Mutations in a minibinder against a Pedobacter DUF5615 domain-containing protein

The target was a DUF5615 domain-containing protein from Pedobacter, possibly a single domain of it.

Target sequence: MNTFTNDWEFWLDENISPIIAKWLMEEINIKCISFHFLKLNKTSDIEVYNLARSKEKVIVISKDSDFPELVAWKGTPPKVIFLKFGNCSNKKFYEKLKSKIYDAMEELIYGDLDIFEINKD

Starting binder sequence: MKELLEIKRQAEEHFRILREIQNAGDGKEIAYRKIMKLLRKIFDTYLWLMRYARRGRGKMTKEEYRLYMKLRAFLRFIASGIYELYLEVIQ

Here is the predicted structure of the unmutated complex.
Amino acid sequence: MNTFTNDWEFWLDENISPIIAKWLMEEINIKCISFHFLKLNKTSDIEVYNLARSKEKVIVISKDSDFPELVAWKGTPPKVIFLKFGNCSNKKFYEKLKSKIYDAMEELIYGDLDIFEINKD
Amino acid sequence: MKELLEIKRQAEEHFRILREIQNAGDGKEIAYRKIMKLLRKIFDTYLWLMRYARRGRGKMTKEEYRLYMKLRAFLRFIASGIYELYLEVIQ
């Protein structure tokens, strides 16, 4: 499972707590990078898009529509996990993301989706 | 298939609107408003297509899959065209 994502990085926007990145790396064993860690939290969405596009094998995890809109407008790569669930504890947030992340990886990496939505249910 | 046909109708309407914006000769402020409105509509249609494909993963007929691929390409083509207009307007 984790070996088929070996080249892929997951970039978490600044609205997502860095603890989520830590838990994803520890439990799911994927390479996660928080915008806080890369100092991308002051960088415009278009600049982040261009960086992700040059890296190619990037999945951006975003809570607002701005980044998914860029992918829809300007194309893929990168790919997007679009989180459309409201405010919740970091534990609940992680549990929701974890419950869908394998399906998201399969559809975005090996399938034909550009954007994978995760809704509240 | 019914949902894909409605997505197709929306995509065709988005293309028609793109051509209207290209041909209208509006001032930058009016063009900007039309562009932003169309971008939002294209994004919503694109998300609907993604949701359709996700629900239909492994279940789409060959005909449905071909239409899905065509619509994805068409929506991206329209989006690229309107985004080029956006860049011209904000200069």

All structures and binding effects described here came from computation, and none was measured.

1. With S80K, the predicted affinity of the binder for the target fell sharply. S80, in the binder's third helix, had only grazed target W73, and the lysine mutant could not be placed reliably on the target. A long, charged side chain may have been hard to accommodate beside that ring. The starting binder remained the parent sequence.

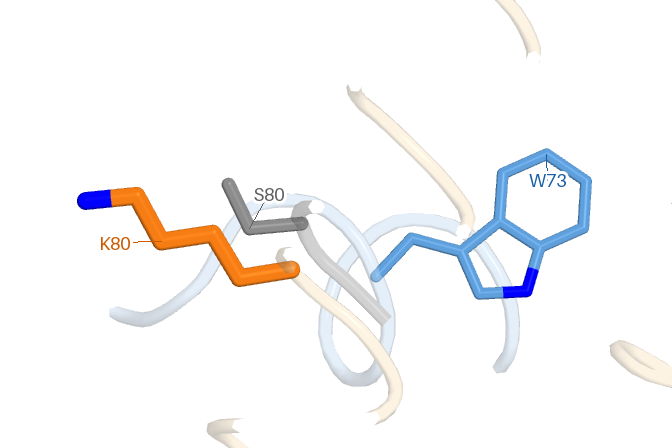
Binder mutation S80K beside target W73, with the old side chain in gray, the new one in orange and the target residue in blue. Throughout, dashed lines are the polar contacts of just the one model drawn; some don't hold up in repeat predictions, and the text doesn't count them.

2. R51N was evaluated next, and this mutant was predicted to bind far more weakly than the parent sequence. In the binder's second helix, R51 had lain against target E117 and formed a salt bridge with it, despite the nearby positive charge of target K84. No dependable complex emerged with asparagine, which is neutral and much shorter. The salt bridge was probably worth more than any repulsion cost, and R51 stayed.

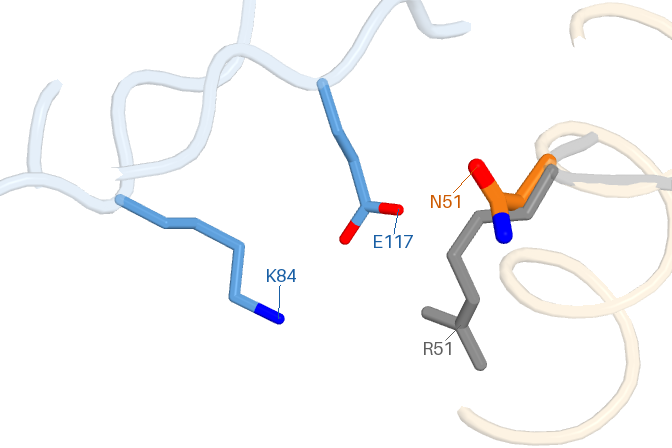
Binder mutation R51N with target K84 and E117, the mutant superimposed on the parent's pose.

3. The R54K mutant was expected to bind much less avidly than the parent sequence. Binder R54, in helix 2, had rested on target L113 and F116 and hydrogen-bonded to the backbone of target E117, close to target K100. Lysine gave no trustworthy binding mode and was dropped. Since it preserved the charge, side-chain shape and hydrogen-bonding geometry seemed to be what mattered here.

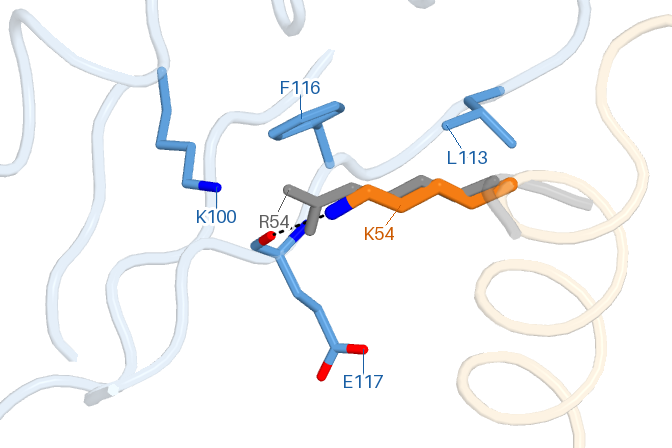
Binder mutation R54K among target K100, L113, F116 and E117.

4. With Y68F, the modelled affinity rose. The tyrosine, in binder helix 3, had made a hydrogen bond to the backbone of target D112, whereas phenylalanine lay against that residue. Elsewhere, binder F43 lost contact with target F82, and binder L47 with target E117. A hydroxyl gives up water on entering an interface, and this one's hydrogen bond may not have repaid that cost. Y68F became part of the parent sequence.

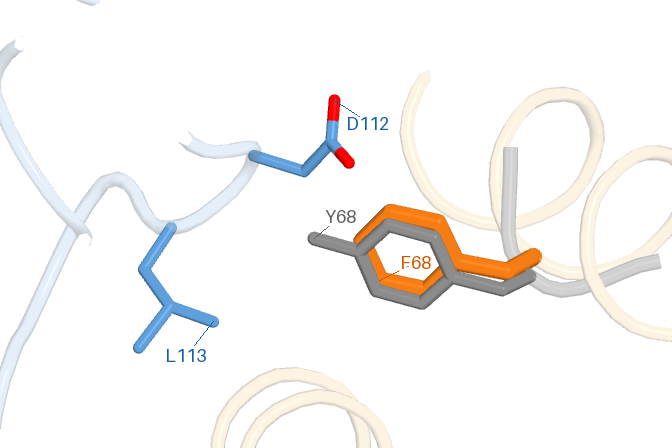
Binder mutation Y68F next to target D112 and L113.

5. S80V was evaluated, and the computed binding was weaker than that of the parent sequence. Like serine, valine made only glancing contact with target W73, and binder L47 regained contact with target E117, so the contacts did not explain the loss. Together with S80K, the result suggested a preference for a small side chain here. Serine was retained.

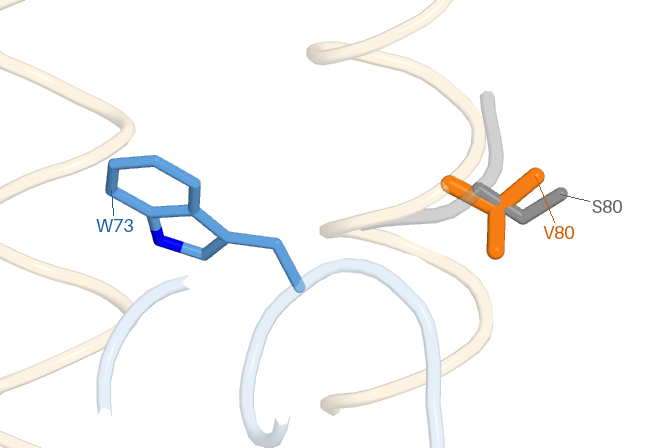
Binder mutation S80V near target W73.

6. The L39D mutant was predicted to bind less avidly than the parent sequence. Binder L39, in helix 2, had leaned on target W73 and made a backbone hydrogen bond to it. With aspartate the binder sat differently, and D39 touched target I46, hydrogen-bonded to target N50 and formed a salt bridge with target K74. Those interactions apparently did not make up for leaving the tryptophan, which a short carboxylate side chain covers poorly. The mutation was discarded.

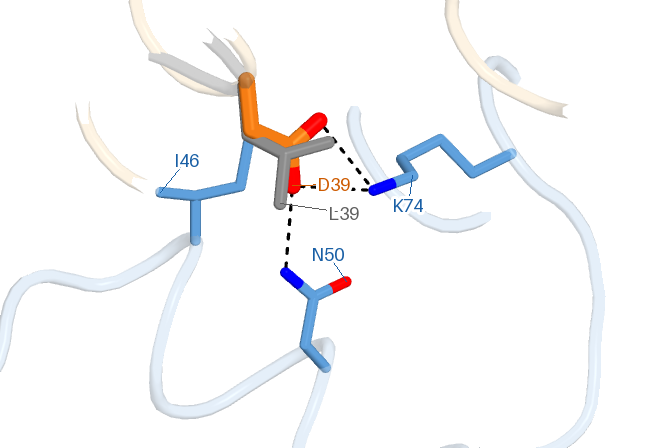
Binder mutation L39D with target I46, N50 and K74, the old binder superimposed on the new pose.

7. With L39A and I90T together, the predicted affinity dropped steeply. Alanine lost the leucine's hold on target W73, while position 90, in binder helix 3, had no lasting contact with the target before or after. Binder Y83 and Y86 picked up contact with target W73, and binder L47 with target E117, without rescuing the mutant. Lost packing at position 39 was a plausible cause, but threonine could also have unsettled helix 3. Neither mutation was kept.

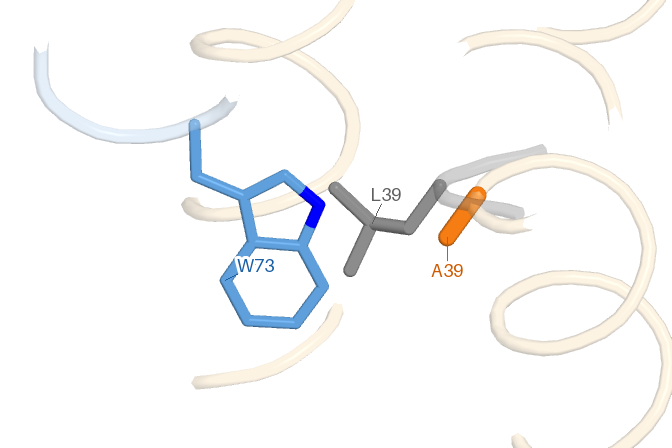
Binder mutation L39A beside target W73.

8. R54E was evaluated, and this binder was modelled as binding far more weakly than the parent sequence. No reliable placement was found for it. Glutamate cannot donate a side-chain hydrogen bond to the backbone of target E117, and it would add negative charge near an acidic stretch of the target. Either effect might have outweighed any attraction to target K100, and the parent sequence was unchanged.

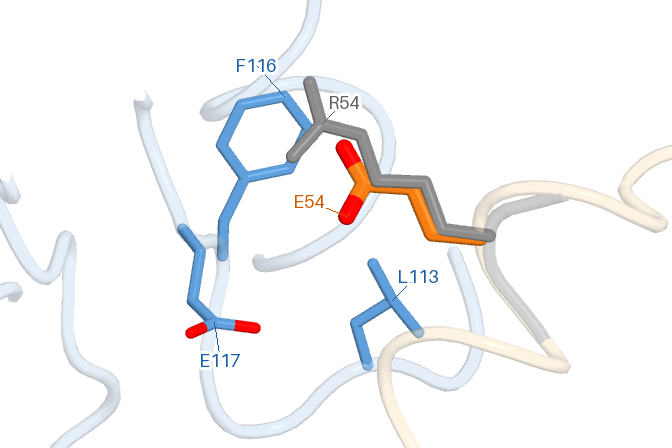
Binder mutation R54E with target L113, F116 and E117, the mutant overlaid on the parent's pose.

9. The L39K mutant was expected to bind more avidly than the parent sequence. Lysine still lay against target W73 and added a salt bridge to target E69. Binder F43, L47 and R57 gained contact with target F82, E117 and E106, respectively, while binder Y83 lost its packing against target K74. Lysine's methylene groups can cover an aromatic ring while its amine reaches an acid, which could explain why it fared better than aspartate. L39K was carried forward.

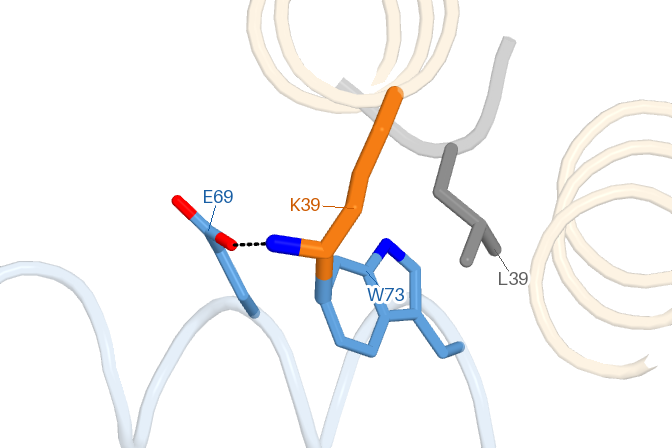
Binder mutation L39K with target E69 and W73.

10. With R51L and Y65F, the computed affinity fell a long way. Leucine at binder position 51 gave up the salt bridge to target E117 and found no stable partner. In binder helix 3, F65 still touched target D112 but lacked the tyrosine's hydrogen bond to it. Binder R57 also lost packing against target E106, and binder F68 against target D112. The earlier R51N result pointed toward the lost salt bridge, although the effects could not be separated. Both mutations were rejected.

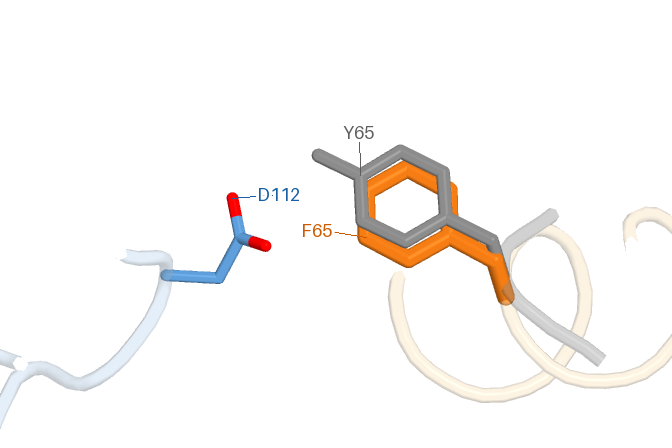
Binder mutation Y65F beside target D112.

11. R54V was evaluated, and its predicted binding was weaker than that of the parent sequence. Valine kept contact with target F116 but lost both target L113 and the hydrogen bond to the target E117 backbone. Binder M69 and Y86 gained contact with target D112 and W73, respectively, while binder F43, L47 and R57 lost the packing gained with L39K. A short, nonpolar side chain seemed able to do only part of this position's job, and it was not kept.

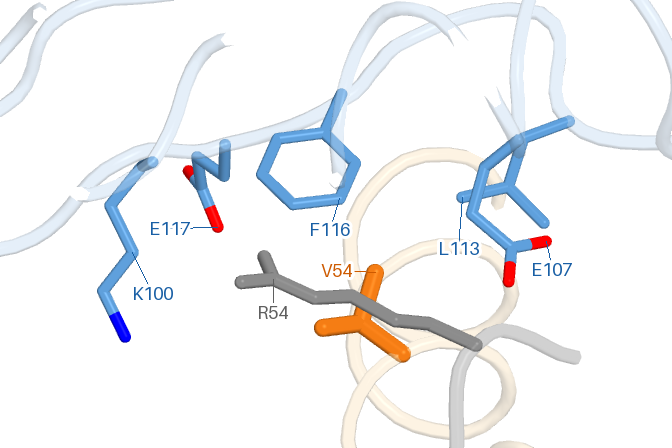
Binder mutation R54V among target K100, E107, L113, F116 and E117.

12. The mutant carrying F43L and R72F was predicted to bind much less avidly than the parent sequence. F43, in binder helix 2, had spanned target S65, P68, E69, A72 and F82, of which leucine reached only P68 and E69. R72, in binder helix 3, had hydrogen-bonded to the backbone of target D112 and formed a salt bridge with target D114, whereas phenylalanine merely lay against that D114. Binder Y46 also lost packing against target D114, and binder R57 let go of target E106. Both the smaller hydrophobic footprint and the missing charge pair could have contributed, and neither mutation was retained.

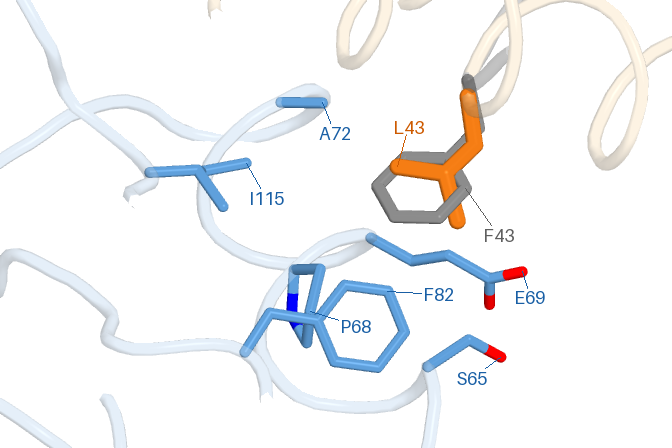
Binder mutation F43L with target S65, P68, E69, A72, F82 and I115.

13. With Y83F, the modelled affinity stayed about where it was. The ring, in binder helix 3, remained against target W73 and also reached target I46 once the hydroxyl was gone. Aromatic packing appeared to be the main contribution here, and either residue could supply it. The parent sequence kept Y83.

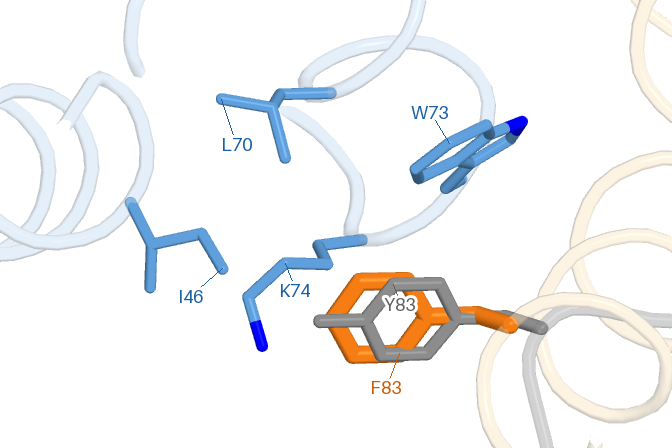
Binder mutation Y83F among target I46, L70, W73 and K74.

14. R54Q and R72K were evaluated together, and this binder was predicted to bind more strongly than the parent sequence. Binder Q54 preserved the packing against target L113 and F116 and the hydrogen bond to the target E117 backbone, without placing a positive charge near target K100. Binder K72 kept the hydrogen bond to the target D112 backbone and the salt bridge to target D114, against which it now also packed. Elsewhere, binder R57 gained a salt bridge to target D103, binder M69 met target D112, and binder R76 traded a salt bridge with target D114 for a hydrogen bond to the backbone of target V71. Binder F43 and R57 lost packing against target F82 and E106, respectively. Reduced repulsion at position 54 and a closer fit at 72 were both plausible, so neither mutation could take the credit alone. Both entered the parent sequence.

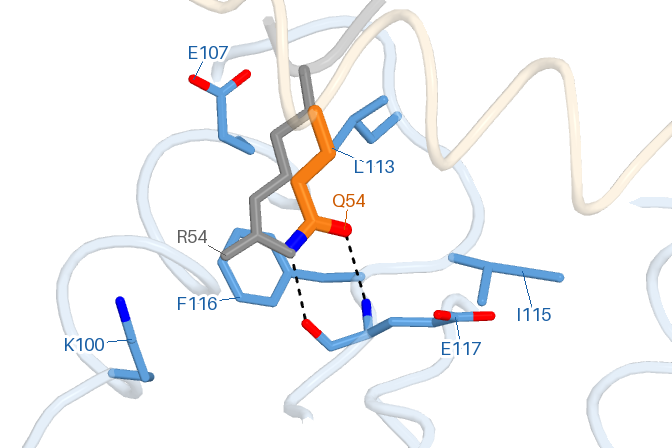
Binder mutation R54Q with target K100, E107, L113, I115, F116 and E117.

15. The M50Y mutant was expected to bind less avidly than the parent sequence. M50, in binder helix 2, had lain across target L113, D114 and I115. Tyrosine added a hydrogen bond to target D114 but lost target I115. Binder Y46 and K72 also stopped packing against target D114, and binder R76 lost its bond to target V71. The rigid ring may have crowded a spot that flexible methionine filled comfortably, and M50 stayed.

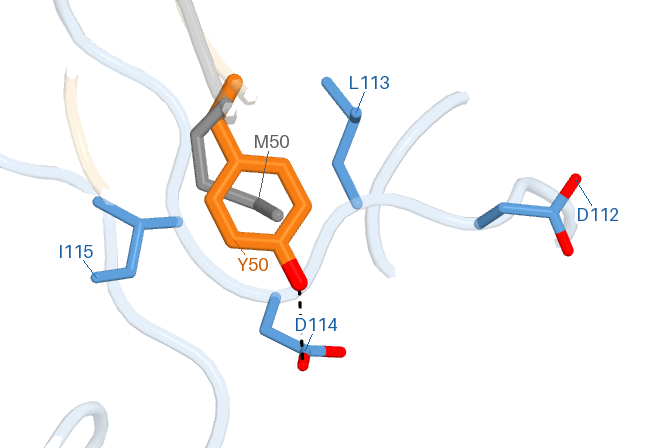
Binder mutation M50Y alongside target D112, L113, D114 and I115.

16. With K39A and M69R, the predicted affinity fell. Binder A39 still touched target W73, which was all that K39 had been doing in this parent, and binder I82 gained contact with the same ring. In binder helix 3, R69 replaced methionine's packing against target D112 with a salt bridge. These contacts did not account for the decline or show which mutation caused it, and both were left behind.

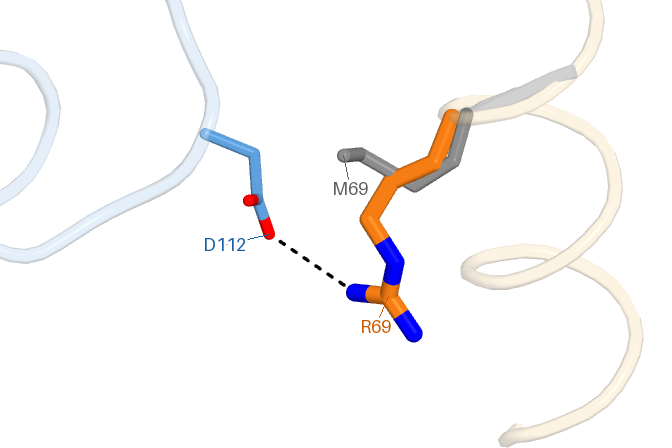
Binder mutation M69R beside target D112.

17. F68E was evaluated, and the computed binding was weaker than that of the parent sequence. Binder F68 had been only lightly in contact with target D112 and L113, and glutamate made no persistent contact at all. Repulsion from target D112 was a reasonable explanation, consistent with the nonpolar ring doing best among the residues tried here. F68 was retained.

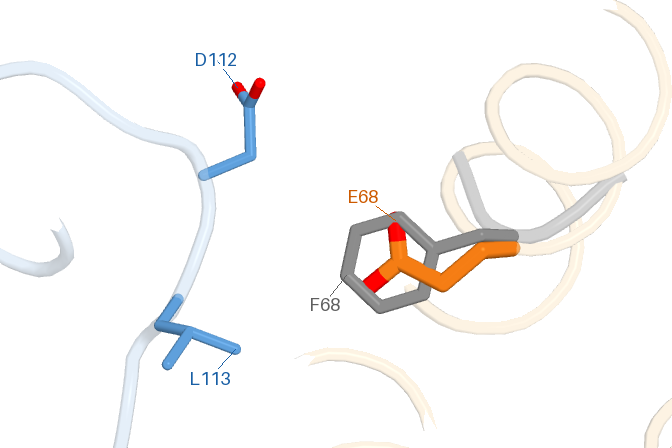
Binder mutation F68E near target D112 and L113.

18. The I82L mutant was predicted to bind more avidly than the parent sequence. Either side chain, in binder helix 3, only brushed target W73, so the contacts offered no explanation. Leucine generally suits a helix better than beta-branched isoleucine and may have helped the binder hold its shape. I82L was carried forward.

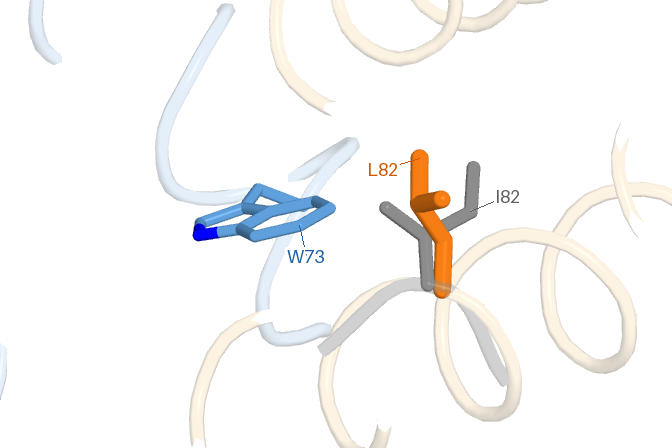
Binder mutation I82L near target W73.

19. With K72T, the modelled affinity fell. Threonine scarcely reached target D114 and lost both the salt bridge to it and the hydrogen bond to the target D112 backbone. Binder R76 took up a salt bridge with target D114 but gave up its hydrogen bond to the target W73 backbone and its contact with target K74. Position 72 appeared to need length and positive charge, and K72 stayed.

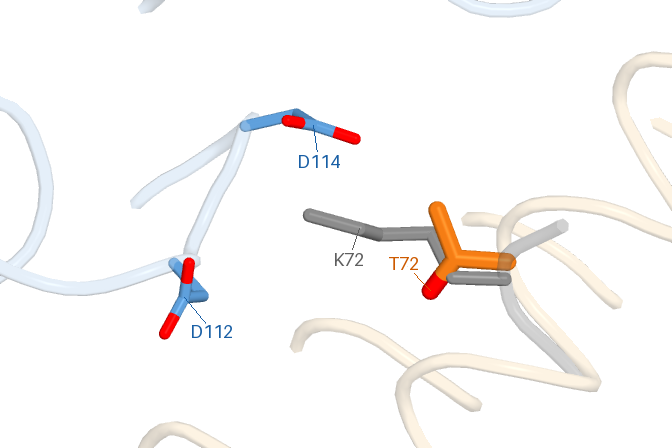
Binder mutation K72T with target D112 and D114.

The best design overall was mutant 18, which carried L39K, R54Q, Y68F, R72K and I82L. It was predicted to bind far better than the starting binder, and its interface was modelled with confidence.

Final binder sequence: MKELLEIKRQAEEHFRILREIQNAGDGKEIAYRKIMKLKRKIFDTYLWLMRYAQRGRGKMTKEEYRLFMKLKAFLRFIASGLYELYLEVIQ

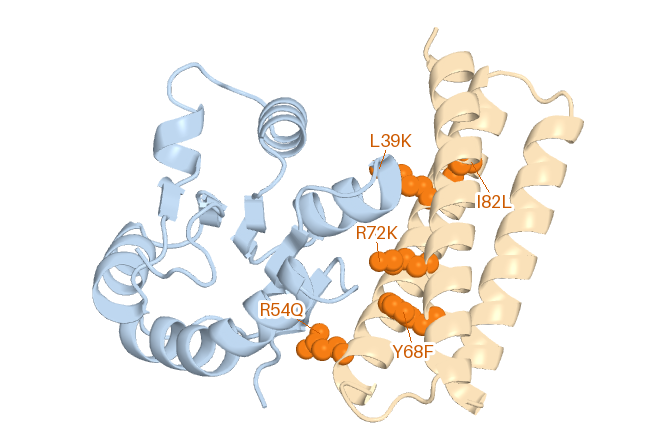
The whole final complex, with the target in pale blue, the binder in pale orange and the side chains that differ from the start as orange spheres.

On the target's helical face, the predictions favored broad nonpolar coverage. Binder F43 spread over target S65, P68, E69 and A72, while target W73 was met by a long side chain at binder position 39, preferably lysine, and by aromatic rings at 83 and 86. Tyrosine and phenylalanine served about equally at 83. Nearby, the binder did best with a small serine at 80 and leucine at 82.

Along target residues 112 to 117, the predictions favored close packing flanked by hydrogen-bond donors and positive charges. Binder Y46, L47 and a flexible M50 covered target I115 and its neighbours, and binder Y65, F68 and M69 surrounded target D112. Binder K72 paired with target D114, binder R51 with target E117, and the binder's loop residue R57 with target D103 and E107 nearby. Binder position 54 did best with a side chain that both packed and hydrogen-bonded to the target backbone, as glutamine did in combination with K72.

The predictions argued against acidic residues at binder positions 39, 54 and 68, lysine or valine at 54 or 80, tyrosine at 50, and removing the positive charge at 51 or 72. A new hydrogen bond or salt bridge was no guarantee of better predicted binding, particularly when it displaced existing packing.